Client: The target is the cold shock-like protein CspB, from a family that binds single-stranded nucleic acids. Its sequence is: MPHKFYPSLSSRLWRQLKIIEGSISMSNKMTGLVKWFDAGKGFGFITPADGSKDVFVHFSAIQSNDFKTLDEGQNVEFSIENGAKGPAAVNVIAL

The starting design is an 80-residue helical minibinder: SHKREELYRAFLNVFLMMGIGERDSERLAEEAYRVYEREGEEGLLRYIERQLRDPEGFKDRQIRHLLEYFRYIVREVMAQ

This is the structural model for those sequences.
């Protein structure tokens, strides 16, 4: 889009609110079920709802202020990061 | 060579995330990569399984999922 025409102010605020709400770079959000999560070891696997392969989840990817654990069968929202560290779930939110 | 470094880093990250100490993770990642180079995917999975059976606390379903994850990592890195 050329810089000559700028959207309304509400469009800018909407974009900033979207960023603040934690949907910044994660336009490809997925849902799934926790297949298992070992709280003692701090990791587990999520089965995506779209039938994709199970994905690794580390406790540090869990978006929670209290408990960074997941329960087997729990519904989650997440994204997959495929960088140099290999495929893993990020921004995991219990639903 | 670039794929080699990427694969090593991916293995290293998994071992670190599993709670294995830094020195052991580096050793395991290097060994895992050498086994993959020598014996391919099947050799790698046998190597990983042997390591997981040795540590206390891994259940059979955890081992199966971890082996599938290492297989997935290899295929994703090497397909790029």
């Amino acid at each position: 889009m050329p810089h000559k025409f700028y959207p309304s102010l509400s469009s800018r605020l909407w974009r900033q609110l979207k960023i603040i709400e934690g949907s910044i770079s994660m336009s490809n959000k997925m849902t799934g079920l926790v297949k298992w999560f070992d709280a003692g070891k701090g990791f587990g696997f999520i089965t995506p709802a779209d039938g994709s392969k199970d994905v690794f989840v580390h406790f540090s990817a869990i978006q929670s202020n209290d408990f960074k654990t997941l329960d087997e069968g729990q519904n989650v929202e997440f994204s997959i990061e495929n960088g140099a560290k290999g495929p893993a779930a990020v921004n995991v939110i219990a639903l | 060579s670039h794929k080699r470094e990427e694969l090593y880093r991916a293995f290293l990250n998994v071992f670190l995330m599993m709670g294995i100490g830094e020195r052991d993770s580096e050793r395991l990642a290097e060994e895992a990569y050498r086994v993959y180079e020598r014996e391919g995917e099947e050799g790698l999975l046998r190597y990983i399984e042997r390591q997981l059976r040795d540590p206390e606390g891994f259940k059979d379903r955890q081992i199966r999922h971890l082996l599938e994850y290492f297989r997935y990592i290899v295929r994703e890195v090497m397909a790029q």

What is the site like?

Consultant: It is a sheet surface with exposed rings, the target's W36, F43, F45, F56 and H58, bordered by charged residues such as D38, K41, K53, D54 and K85. All structures and binding effects discussed here are computed predictions, not measurements.

Client: The first candidate edits the binder with N13->Y/Y69->M. N13 hydrogen-bonds to the backbone of target K85, and Y69 lies against target F45, F56 and P87. What happens?

Consultant: It is predicted to bind far more weakly, with no reliable placement on the target. Either edit could be responsible.

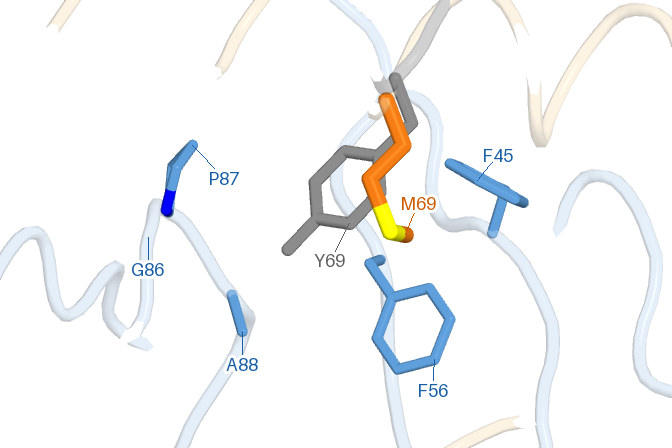
Y69->M near target F45, F56 and P87, with the old side chain gray, the new one orange and target residues blue. Each close-up shows one of several predicted models, with close polar atoms joined by dashes; the text counts only contacts that most of the models share.

Client: And Y69->M alone? That tyrosine, in helix 4, also hydrogen-bonds to the backbone of target P87.

Consultant: Computed binding again drops sharply. Flexible methionine probably cannot replace a ring that both meets the target's phenylalanines and offers a hydroxyl.

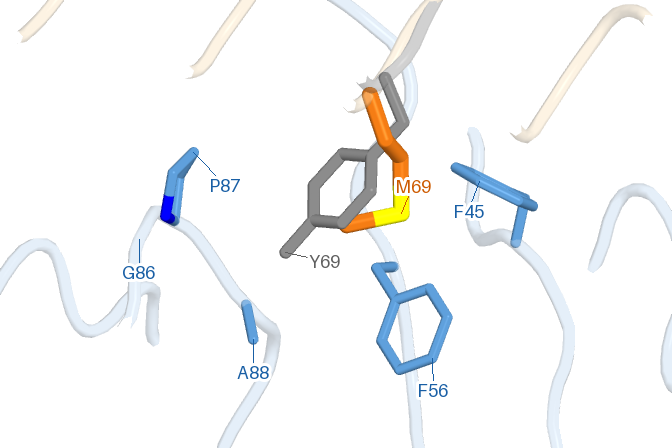
Y69->M beside target F45, F56 and P87.

Client: What about M17->W/Y69->H? Along with that tyrosine, it changes M17 in helix 1, which touches target F56 and H58.

Consultant: This is a much poorer predicted binder. Histidine may cover the aromatic patch less well, or tryptophan may crowd it.

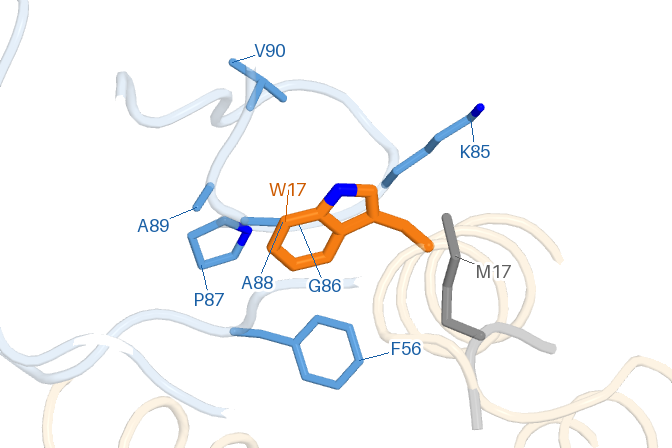
M17->W near target F56, K85 and P87.

Client: Q62, in helix 4, rests on target W36 and hydrogen-bonds to target D38. How does Q62->K fare?

Consultant: It underperforms badly in silico and finds no dependable pose. Lysine looks attractive near an aspartate, but its length or positive charge may not suit this spot beside target W36.

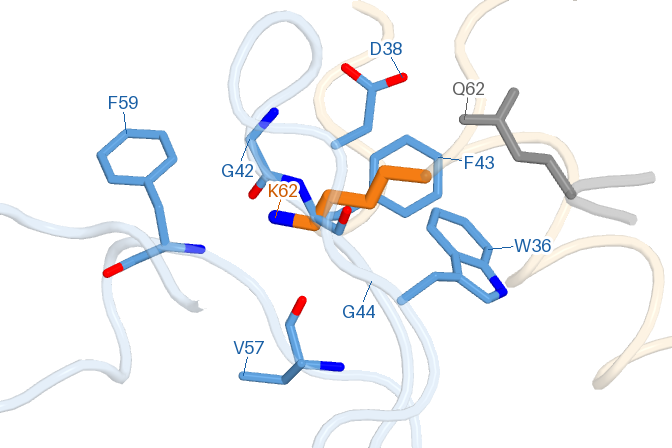
Q62->K with target W36, D38 and F43.

Client: Farther along that helix, binder Y72 leans on target K53 and P87. What does Y72->Q do?

Consultant: It is predicted to bind more tightly and becomes the best design so far. Glutamine only grazes those residues, while binder Y69 gains a hydrogen bond to the backbone of target K85. Removing the bulky ring may let Y69 settle against that loop.

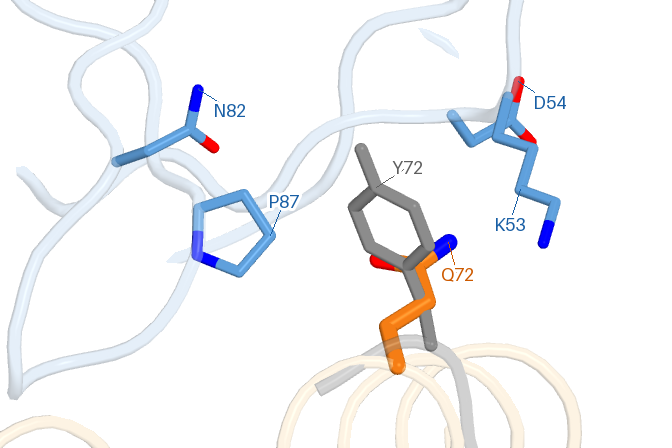
Y72->Q beside target K53 and P87.

Client: On that background comes F58->Y/Y69->R. The binder's loop residue F58 touches target K41 and F43, and Y69 still covers target F45 and F56.

Consultant: The predicted loss is large. Arginine is probably a poor substitute on that hydrophobic patch, though the loop edit may contribute.

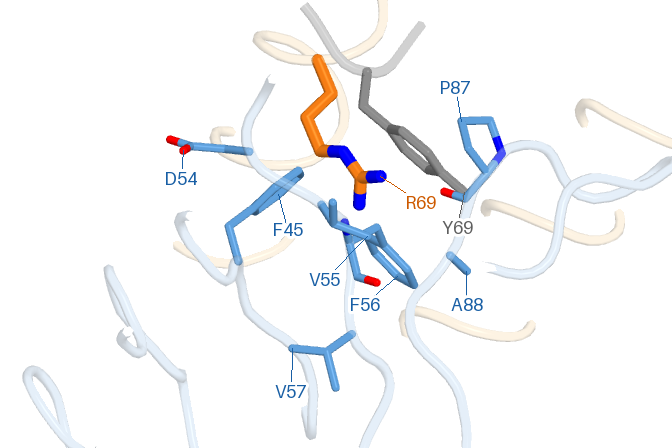
Y69->R near target F45, F56 and P87.

Client: How about M18->F/Q62->S/E68->D? M18 contacts target F43, Q62 meets target W36 and D38, and E68 forms a salt bridge with target K53.

Consultant: Computed binding goes down steeply. Serine and aspartate may be too short to reach the old partners, but the three effects cannot be separated.

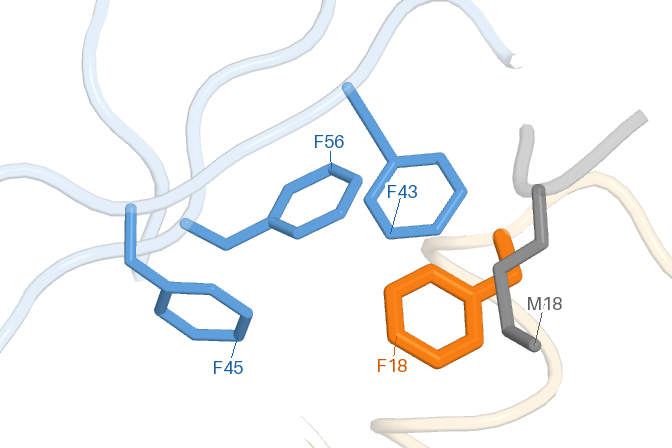
M18->F with target F43, F45 and F56.

Client: Next is L66->R/Q72->L. L66, in helix 4, sits on target F43 and F45, while Q72 skims target K53 and P87.

Consultant: It is predicted to bind much more weakly, and no convincing complex emerges. Burying a charge among phenylalanines is the likelier cause, although neither edit appears alone.

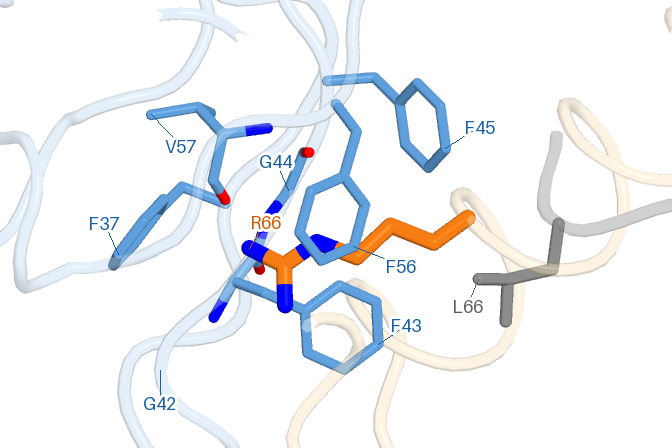
L66->R near target F43, F45 and F56.

Client: And V14->P/M17->K/Q72->Y? V14 brushes target K85, M17 lies on target F56 and H58, and Q72 is just within reach of target K53.

Consultant: That underperforms by a wide margin in silico. Proline may disrupt helix 1, lysine may be repelled by target K85, and the less favored tyrosine returns.

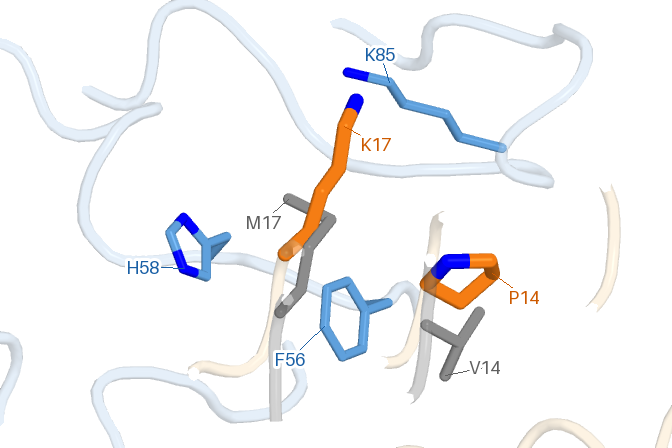
V14->P/M17->K near target F56, H58 and K85.

Client: M17->Q/Y69->N/Q72->N changes two residues that touch target F56, plus the light contact with target K53. What is the result?

Consultant: A far poorer predicted binder. Losing the Y69 ring could be enough to explain it, so this says little about the other two edits.

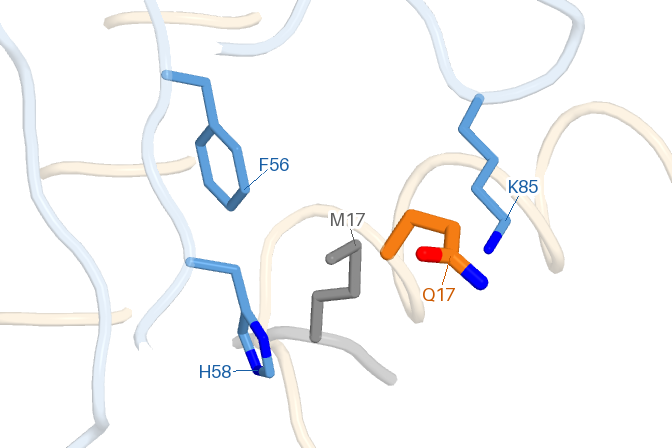
M17->Q beside target F56, H58 and K85.

Client: What of R61->S/Q62->E? Both old residues touch target W36. R61 also forms a salt bridge with target E72, and Q62 bonds to target D38.

Consultant: Computed binding goes up, and both edits carry forward. S61 makes no lasting contact, and E62 lies against target W36 and D38 despite the like charge, so the local contacts do not explain the gain. The pose shifts, which may matter more: binder N13 bonds to the backbone of target A84, L16 reaches target K85, and the backbone of binder E56 bonds to target K41. Meanwhile M17 leaves target H58, and L66 leaves target F43.

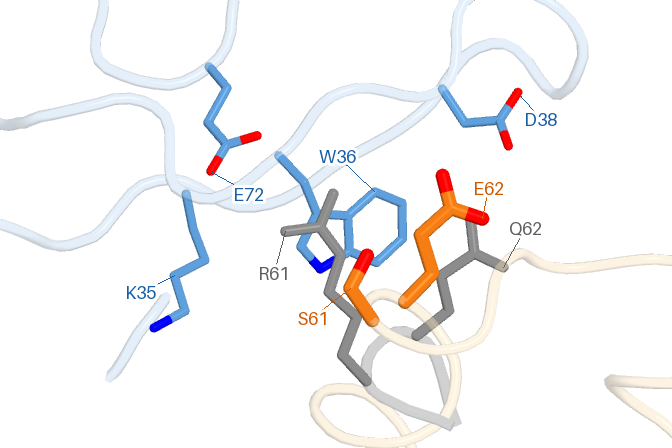
R61->S/Q62->E with target W36, D38 and E72.

Client: Then comes V14->F/H65->I/A79->R. V14 now touches target F56, and A79 has no stable partner. H65, in helix 4, lies against target K35 and F45 and hydrogen-bonds to target W36 and D54.

Consultant: It brings a large predicted loss. Isoleucine cannot make those hydrogen bonds, and phenylalanine may crowd helix 1, but without a trustworthy pose both are guesses.

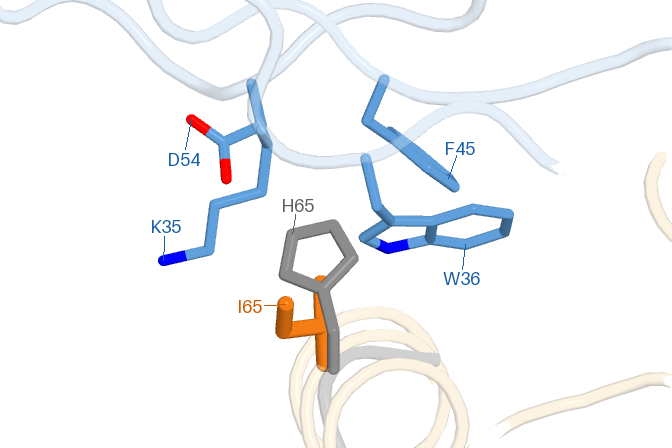
H65->I among target K35, W36, F45 and D54.

Client: How does M17->D/M18->I/E62->Q do? At this point M17 contacts target F56 and K85, M18 contacts target F43, and E62 sits by target W36 and D38.

Consultant: It outperforms the best design so far in silico and takes its place. D17 forms a salt bridge with target K85 and touches target F56 and H58, I18 spans target F43 and F56, and Q62 regains its bond to target D38. The pose moves again, returning L66 to target F43 and Y69 to target P87, while binder N13, L16 and E56 lose their recent contacts. Better charge matching plausibly helps, though no edit earns sole credit.

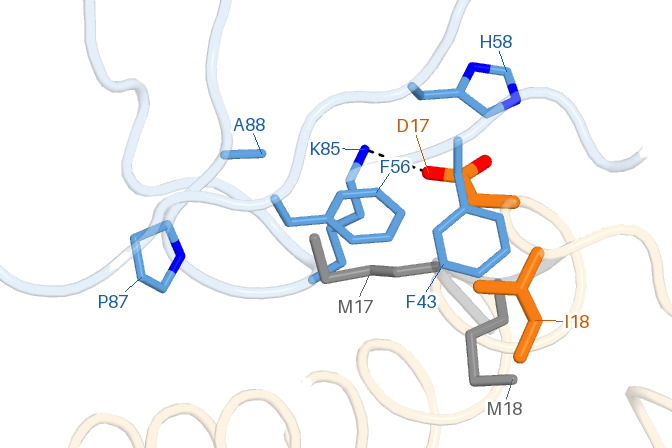
M17->D/M18->I with target F43, F56, H58 and K85.

Client: And D17->N/S61->R? D17 holds that salt bridge to target K85, while S61 has no regular contact.

Consultant: This is a better predicted binder, so it is kept. N17 stays on target F56 and H58 and hydrogen-bonds to the backbone of target K85, while R61 pairs with target E72 again. In the shifted pose, binder L16 and E56 recover their contacts, but L66 leaves target F43 and Y69 leaves target P87. The added polar links may together outweigh what is given up.

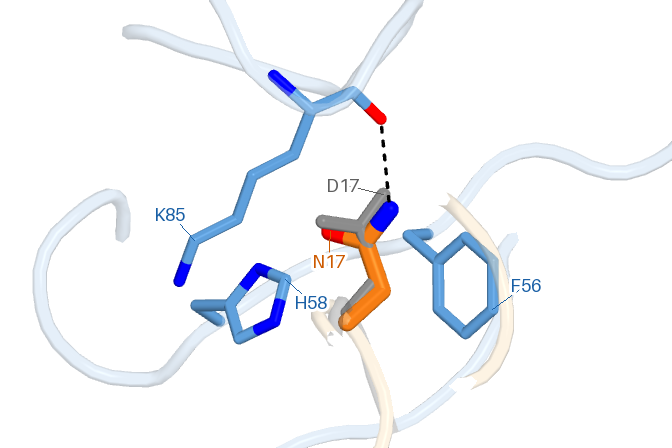
D17->N beside target F56, H58 and K85.

Client: What happens with V14->Y/Q72->Y? V14 lightly touches target F56, and Q72 now rests on target K53.

Consultant: Computed binding falls a long way. Y14 finds no stable partner, Y72 lies on target K53 and P87, and L66 regains target F43. However, binder L16, I18 and E56 lose their hold on target K85, F56 and K41, respectively. The added bulk may push the binder out of its favored fit.

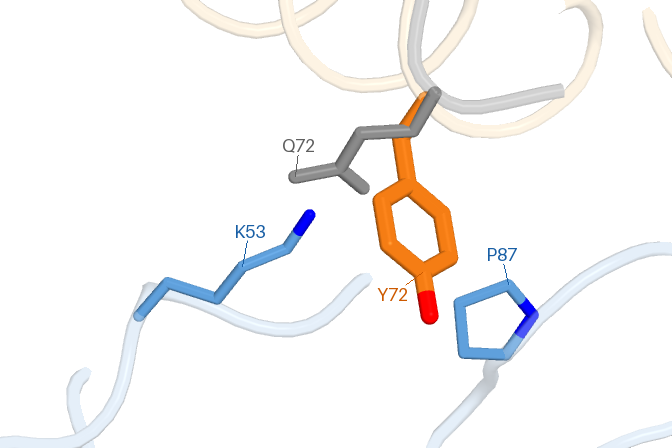
Q72->Y beside target K53 and P87.

Client: Consider H65->W/E76->M. H65 bonds to target W36 and D54, and E76, late in helix 4, forms a salt bridge with target K53.

Consultant: It is predicted to bind far more weakly. W65 still touches target K35, W36 and D54, but without the hydrogen bonds or the contact with target F45, and M76 hardly reaches target K53. Greasier side chains apparently do not repay the lost polar pairings.

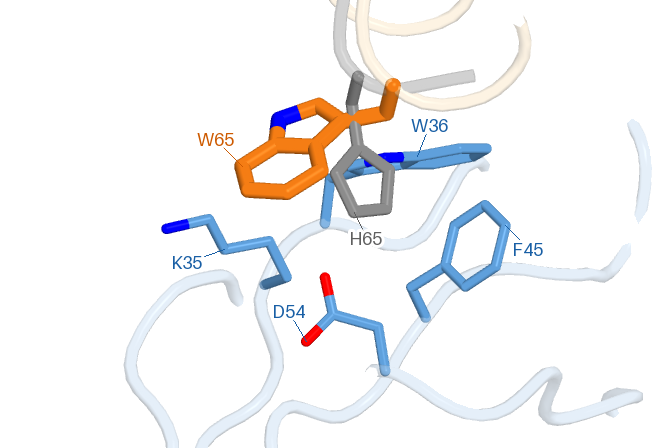
H65->W among target K35, W36, F45 and D54.

Client: And R61->W/H65->R/Y69->H? R61 pairs with target E72, H65 with target W36 and D54, and Y69 lies on target F45, K53 and F56.

Consultant: It underperforms heavily in silico, with no credible bound arrangement. Replacing three contacts along helix 4 probably disturbs too much at once.

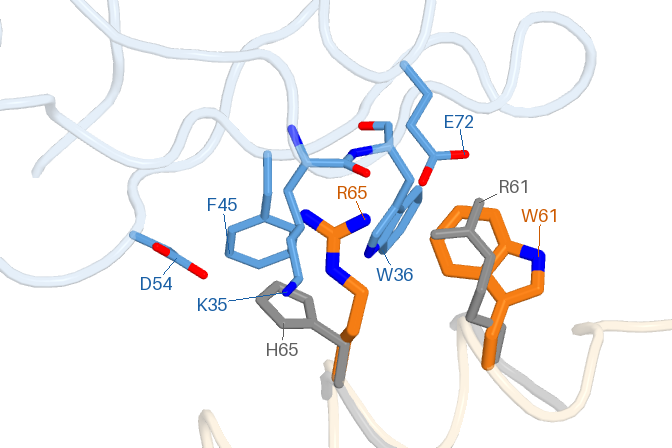
R61->W/H65->R near target W36, F45, D54 and E72.

Client: What about H65->T alone, replacing the histidine that touches target K35, W36, F45 and D54?

Consultant: Computed binding is essentially unchanged, and the best design so far keeps histidine. Threonine still hydrogen-bonds to target W36 and touches target F45, while binder L66 moves from target W36 to target F56. This suggests that the bond to target D54 is dispensable when those contacts survive.

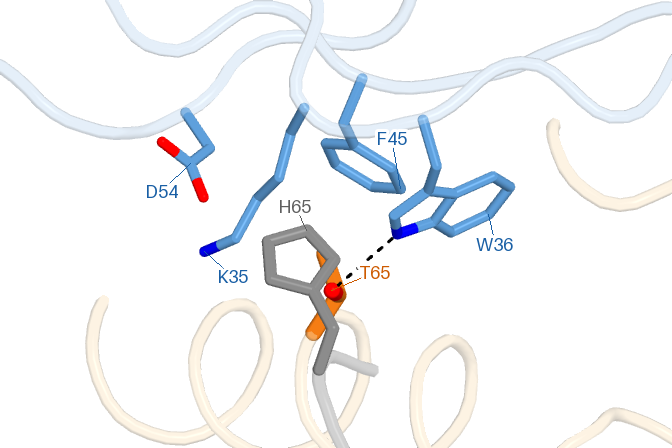
H65->T among target K35, W36, F45 and D54.

Client: How does E56->D/L66->H fare? The binder's loop residue E56 bonds through its backbone to target K41, and L66 lies on target W36 and F45.

Consultant: It is a much poorer predicted binder. Aspartate could in principle keep a backbone bond, so a polar histidine in leucine's hydrophobic seat is the stronger suspect.

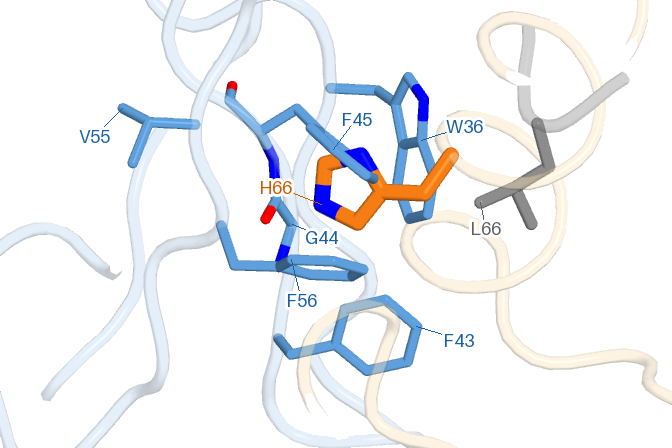
L66->H near target W36, F43, F45 and F56.

Client: Which design comes out best overall?

Consultant: The one produced by D17->N/S61->R. Its net difference from the start is M17->N/M18->I/Y72->Q, and it is predicted to bind far more tightly than the starting design. Its sequence is: SHKREELYRAFLNVFLNIGIGERDSERLAEEAYRVYEREGEEGLLRYIERQLRDPEGFKDRQIRHLLEYFRQIVREVMAQ

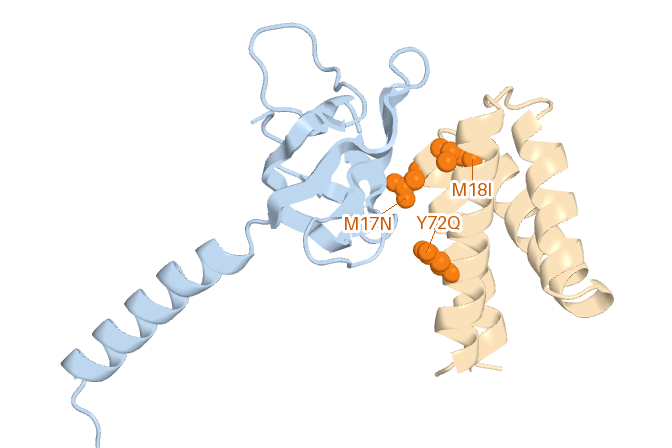
The whole final complex, with the target pale blue, the binder pale orange and the side chains that differ from the start as orange spheres.

Client: So what does this target want from a binder?

Consultant: The predictions favor hydrophobic cover for its exposed rings: binder Y69 on target F45 and F56, L66 on target W36 and F45, and binder I18 and F58 on target F43. The evidence is clearest for Y69, where methionine alone brings a large predicted loss.

Around that center, they favor polar side chains with matching partners. Binder N17 meets the backbone of target K85, Q62 meets target D38, R61 pairs with target E72, and E76 pairs with target K53. Binder position 65 takes histidine or threonine, both able to hydrogen-bond to target W36, and position 72 does better with glutamine than tyrosine. Some of these links can be traded as the pose shifts, and the preferences at binder positions 17, 18 and 61 rest on combined edits.

The predictions argue against replacing Y69 or putting lysine at binder position 62. Less certainly, because other edits accompany them, they also disfavor charged or polar residues at 66, proline or large rings at 14, and isoleucine, tryptophan or arginine at 65.